Scientist: The target is a Crinkler effector protein N-terminal domain-containing protein from Peronosporaceae.

Target sequence: MVVQAQLIMLRLECLLSTESENVRVVTVEISPNERISVLQDRLREELDAMEFQAKPDTTMILYHVQKQRLTYRQDPTTKLDVLFLDGVKASASDASSTAVLQNATQLVPWTIISWYLQDQQFTFPDAVDIVVVWKKSDEELV

Starting minibinder: SRERREAAKAFKIIARILSSFIAAGKIAQKGKKEIEALLVKNQYYFTEEEYDRINSLKRQALQ

This is the structural model for those sequences.
Amino acid sequence: MVVQAQLIMLRLECLLSTESENVRVVTVEISPNERISVLQDRLREELDAMEFQAKPDTTMILYHVQKQRLTYRQDPTTKLDVLFLDGVKASASDASSTAVLQNATQLVPWTIISWYLQDQQFTFPDAVDIVVVWKKSDEELV
Amino acid sequence: SRERREAAKAFKIIARILSSFIAAGKIAQKGKKEIEALLVKNQYYFTEEEYDRINSLKRQALQ
Repeated sequence: MVVQAQLIMLRLECLLSTESENVRVVTVEISPNERISVLQDRLREELDAMEFQAKPDTTMILYHVQKQRLTYRQDPTTKLDVLFLDGVKASASDASSTAVLQNATQLVPWTIISWYLQDQQFTFPDAVDIVVVWKKSDEELV
Repeated sequence: SRERREAAKAFKIIARILSSFIAAGKIAQKGKKEIEALLVKNQYYFTEEEYDRINSLKRQALQ
């Protein structure tokens, strides 16, 4: 008798920075067995749907941030997210600052997602898991 | 190229560390941080075969 393995999907809360300084948190459902590059592709699809245009010569870099450090609430009237960093209202630039990212883990595109997400605790619905950062191509040569 | 040679050296180190995790039945955090530093530093110069092998070893270590 063959026992079927149950597929487990992650829901990752991803902070997207737009040109208008508006905060967007999107939920991506993805298998932990996928490579990070698949997560990047899903995020590009979300950005295309938002009509976001990345600056020329930039690359999408993903960081996994500590749970509970970044949280958000969506304003039901404007549909905009309001960020909190360590419980204090914060801007999109605060959330992607060096102070936040120095303690985050940079995600390598070719590796599997579960390598970075060993603890599969319940996701808090208001917590940010992933911060999307755009870096210029010349930084990729380092 | 020099970058490619450095990536090949990093691959061997990563594979050795991951194999030690598999043999020990646990992931040592010092070794995990070393692997991630090497992956970030060399991420554009690994071959697809090397990436596939690293991912296979990572999956085994996570079991």

All structures and outcomes here are computed predictions of the binding interface, not measurements.

What does the binder edit I35Y do?

Colleague: Ile35, in helix 2, rests against the target's Trp115. The edit is predicted to be harmful, so the starting design remains our reference, the best so far. The variant cannot be placed reliably on the target, perhaps because this spot needs a compact nonpolar side chain.

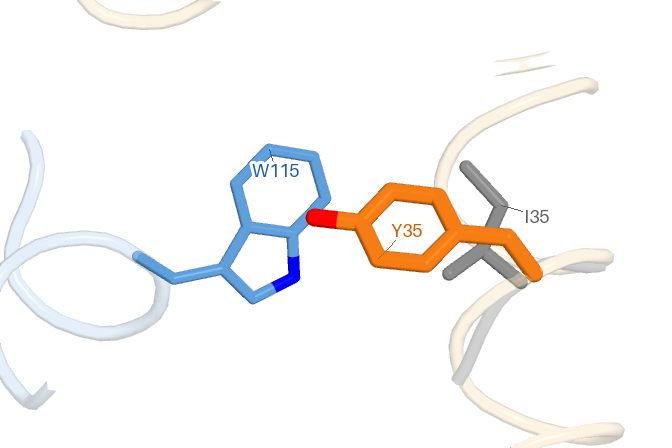
I35Y overlaid on the reference pose near target Trp115, with the old side chain gray, the new one orange and target residues blue. Dashes in these pictures mark polar contacts in a single prediction; the text counts only contacts that most of the models share.

Scientist: What about E36N, next door?

Colleague: Glu36 lies against the target's Tyr116. This variant ranks higher and becomes the reference. Asn36 keeps that contact and hydrogen-bonds to Tyr116 and the backbone of target Gln106. A short amide, able to both donate and accept hydrogen bonds, probably suits this polar patch.

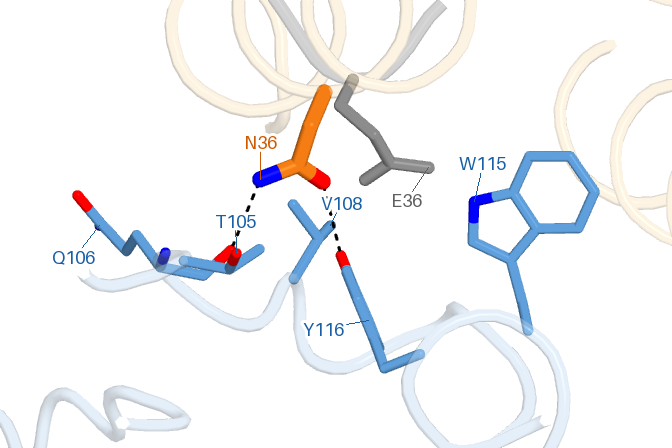
E36N with target Thr105, Gln106, Val108, Trp115 and Tyr116.

Scientist: And F21L, in helix 1?

Colleague: Phe21 meets the target's Trp115. The calculation disfavors leucine, which makes no steady target contact. It seems to lack the ring's reach.

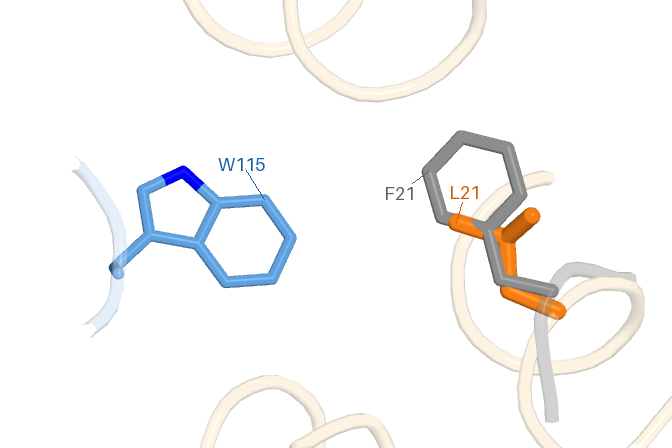
F21L beside target Trp115.

Scientist: How does I35E fare?

Colleague: In the reference, Ile35 only grazes target Trp115, yet the edit is predicted to be strongly deleterious. No dependable binding arrangement emerges. As with tyrosine, losing a compact nonpolar side chain may disturb local packing, here with the added cost of a charge.

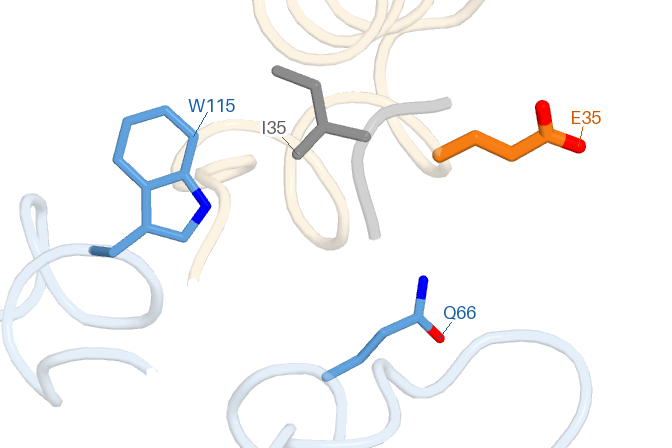
I35E overlaid on the reference pose, with target Gln66 and Trp115.

Scientist: What happens with L39F?

Colleague: Leu39, in helix 2, sits against the target's Trp110. The variant scores far below the reference, and its position on the target is uncertain. The rigid ring may be too large for the space.

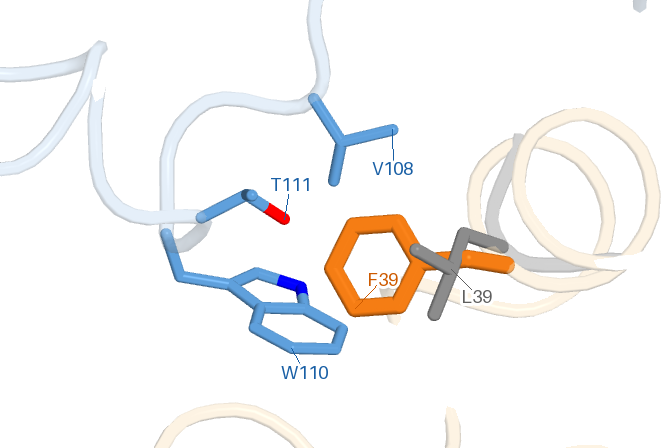
L39F overlaid on the reference pose, with target Val108, Trp110 and Thr111.

Scientist: And L62Y, near the end of helix 3?

Colleague: Leu62 touches the target's Ser114, Trp115 and Gln118. Tyrosine is predicted to be very harmful. There is no trustworthy pose to explain why, though a long aromatic side chain may not fit where leucine does.

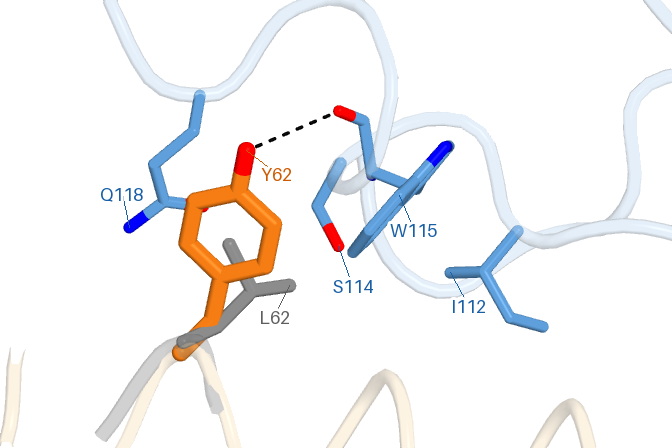
L62Y with target Ile112, Ser114, Trp115 and Gln118.

Scientist: What does Q43V do?

Colleague: Gln43, in the loop after helix 2, lightly brushes target Gln106, Val108, Pro109 and Trp110. This variant ranks lower. Valine retains only a faint contact with Val108, suggesting that a flexible polar side chain serves the loop better.

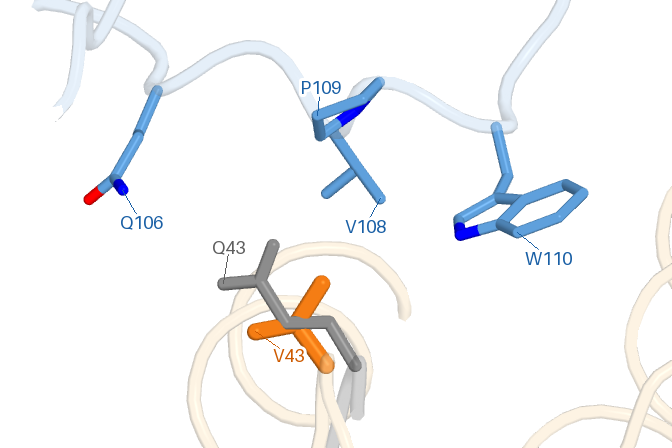
Q43V with target Gln106, Val108, Pro109 and Trp110.

Scientist: How about L18Y?

Colleague: Leu18, in helix 1, leans on target Trp115. The edit is strongly disfavored by the calculation, and the complex is no longer predicted with confidence. Tyrosine may crowd the side chains around that tryptophan.

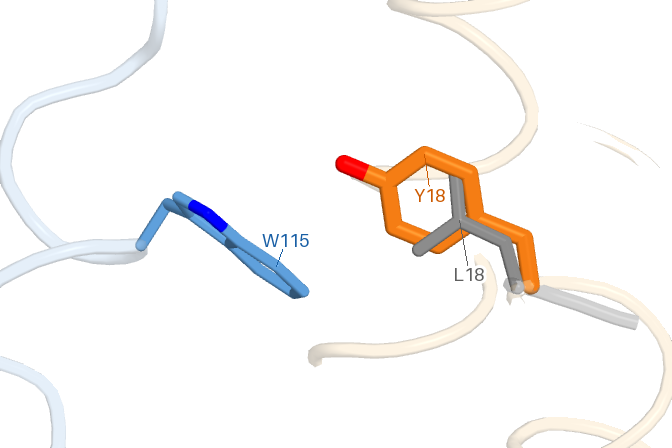
L18Y beside target Trp115.

Scientist: And Y51V?

Colleague: Tyr51, in helix 3, contacts the target's Trp110. The variant scores far above the reference and replaces it, carrying E36N along. Val51 still touches Trp110, while hydrogen bonds appear between the binder's Gln43 backbone and Trp110, and between binder Asn55 and target Thr111. The smaller side chain may let the tryptophan settle in more closely.

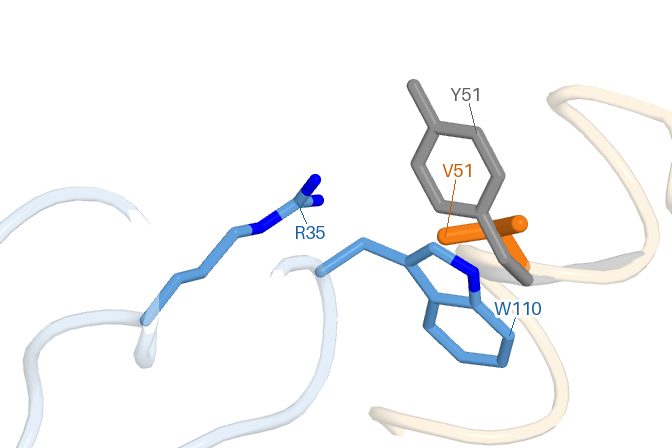
Y51V with target Arg35 and Trp110.

Scientist: What does L62W do on that background?

Colleague: Leu62 still meets target Ser114, Trp115 and Gln118. The edit is predicted to be deleterious. Trp62 keeps Ser114 and Gln118 but loses Trp115, as does binder Ile27, and binder Asn36 changes hydrogen-bond partners. The bulk probably shifts the packing around Trp115.

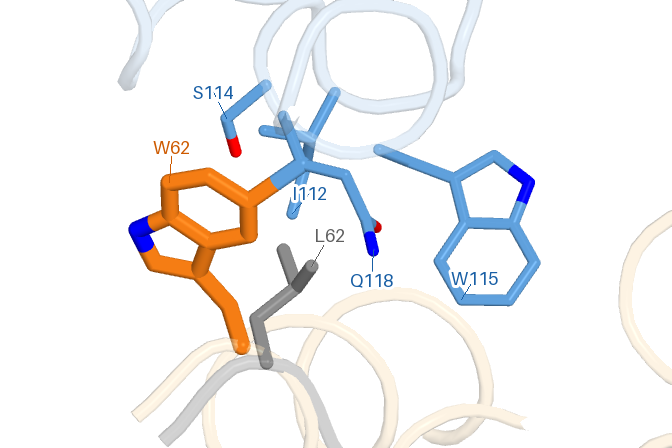
L62W with target Ile112, Ser114, Trp115 and Gln118.

Scientist: And L62F?

Colleague: It replaces the same leucine against target Ser114, Trp115 and Gln118, and it too ranks lower. Phe62 likewise loses Trp115. With tyrosine, tryptophan and phenylalanine all disfavored, leucine's branched shape appears to matter more than added surface.

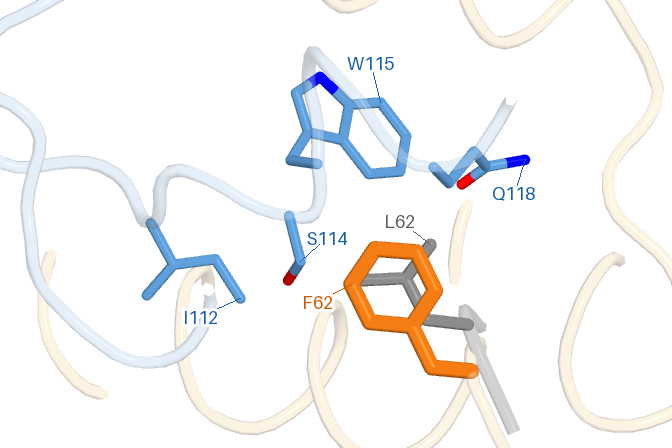
L62F with target Ile112, Ser114, Trp115 and Gln118.

Scientist: What comes of Q43Y?

Colleague: Gln43 now hydrogen-bonds through its backbone to target Trp110. The variant scores below the reference. Tyr43 preserves that bond and lies against target Val108, Pro109 and Trp110, but binder Asn55 loses its hydrogen bond to target Thr111. The ring may gain contact at the expense of the neighboring fit.

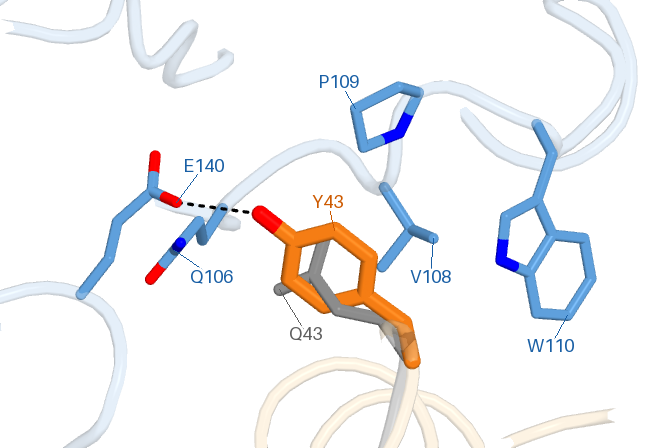
Q43Y with target Gln106, Val108, Pro109, Trp110 and Glu140.

Scientist: How does Q43F compare?

Colleague: Starting again from Gln43 and its backbone bond to target Trp110, this edit is predicted to be very harmful. Phe43 touches target Val108, Pro109, Trp110 and Leu141, but the backbone bond disappears, along with the bond from binder Asn55 to target Thr111. Extra nonpolar contact apparently cannot replace them.

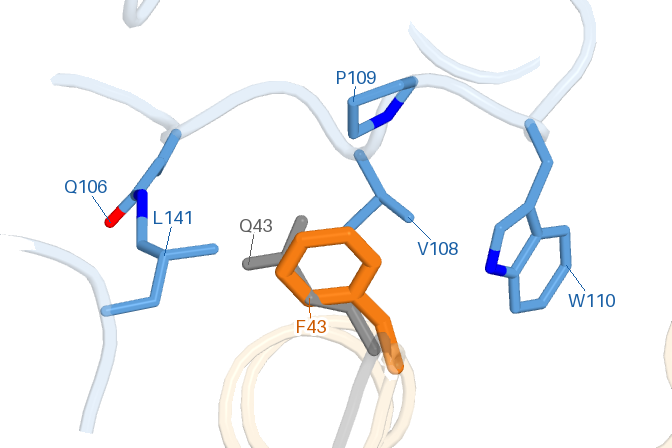
Q43F with target Gln106, Val108, Pro109, Trp110 and Leu141.

Scientist: What about I27Y?

Colleague: Ile27, in the loop after helix 1, rests on target Trp115. The calculation disfavors the edit. Tyr27 instead touches and hydrogen-bonds to target Gln118, which seems a poor exchange for covering the tryptophan.

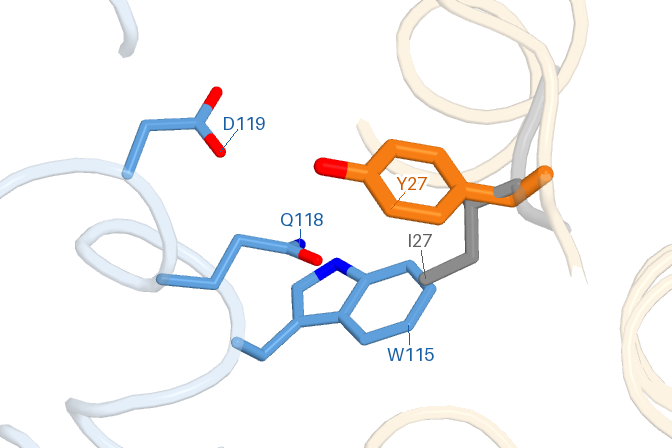
I27Y with target Trp115, Gln118 and Asp119.

Scientist: And L39W?

Colleague: Leu39 lies against target Trp110. This variant ranks far lower. Trp39 contacts target Val108 and Trp110 and hydrogen-bonds to Thr111. Despite other new contacts, binder Ile27 leaves target Trp115, and binder Asn36 trades its bonds to target Gln106 and Tyr116 for a bond to Trp115. As with phenylalanine, a large ring may force the binder out of position.

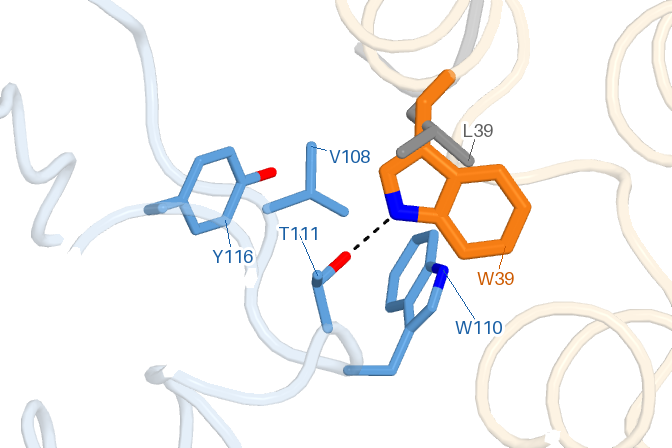
L39W with target Val108, Trp110, Thr111 and Tyr116.

Scientist: What does N36R do?

Colleague: Asn36 hydrogen-bonds to the target's Gln106 backbone and to Tyr116, which it also rests against. Arginine is predicted to be strongly deleterious. It touches only target Thr105 and makes no hydrogen bond to the target, probably being too long for the site the amide fills.

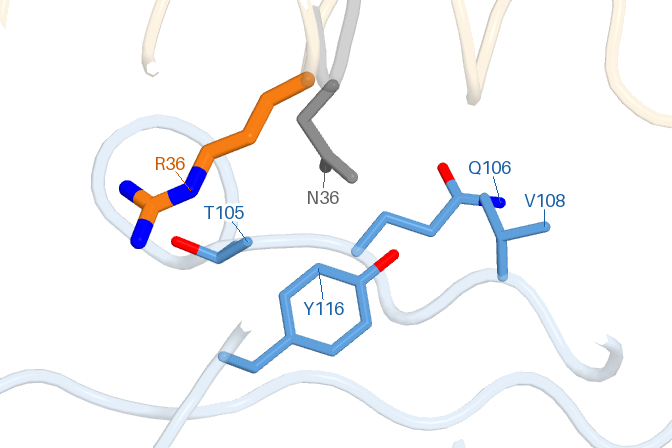
N36R with target Thr105, Gln106, Val108 and Tyr116.

Scientist: How does K58L fare?

Colleague: Lys58, in helix 3, hydrogen-bonds to target Thr111 and touches Trp115. The edit is predicted to be beneficial, and the variant becomes the reference. Leu58 gives up the bond but nestles against target Ile112 and Trp115, whose nonpolar surfaces probably suit it better than a charged side chain. Binder Asn36 also shifts from target Gln106 and Tyr116 to touch Thr105 and hydrogen-bond to Trp115. Similar shifts occur in disfavored variants, so that change alone does not explain the ranking.

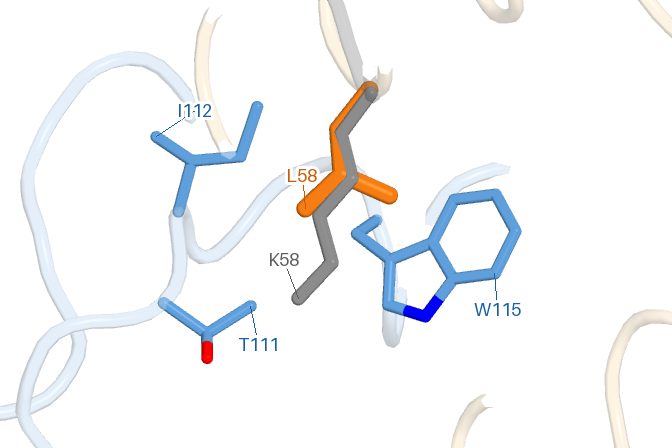
K58L with target Thr111, Ile112 and Trp115.

Scientist: Which design is best overall?

Colleague: The one combining E36N, Y51V and K58L. It ranks far above the start, and its interface is predicted with confidence.

Its sequence is: SRERREAAKAFKIIARILSSFIAAGKIAQKGKKEINALLVKNQYYFTEEEVDRINSLLRQALQ

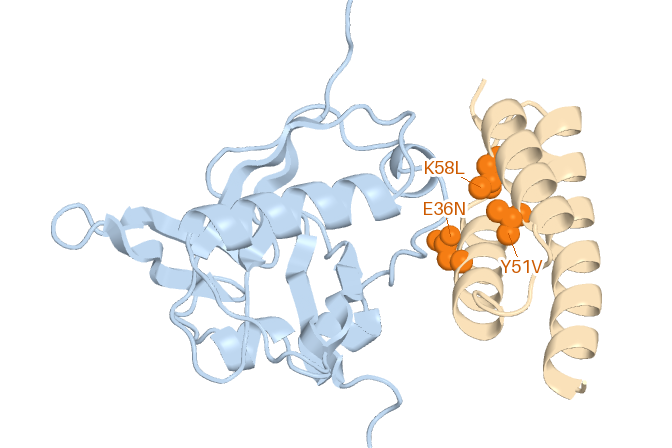
The final complex, with the target pale blue, the binder pale orange and the side chains changed by E36N, Y51V and K58L as orange spheres.

Scientist: So what does this target want from a binder?

Colleague: The predictions favor closely fitted nonpolar packing around the target's Trp110 and Trp115. The binder surrounds Trp115 with Leu18, Phe21, Ile27, Ile35, Leu58 and Leu62, and meets Trp110 with Leu39, Phe46, Val51 and Ile54. Branched aliphatic side chains are preferred at the edited positions among these, except at 21, where phenylalanine outranks leucine.

Polar contacts border that packing. The calculation favors a short amide at binder position 36 and glutamine at 43, whose backbone bonds to target Trp110. Binder Lys32 and Asn55 hydrogen-bond to the target's backbone, and binder Asp52 forms a salt bridge with target Arg35, though no variant tests those residues.

The predictions argue against aromatic rings at binder positions 18, 27, 35, 39, 43, 51 and 62, against valine at 43, and against glutamate at 35 or a long charged side chain at 36. Added contact tends to be disfavored when it disturbs the fit around either tryptophan.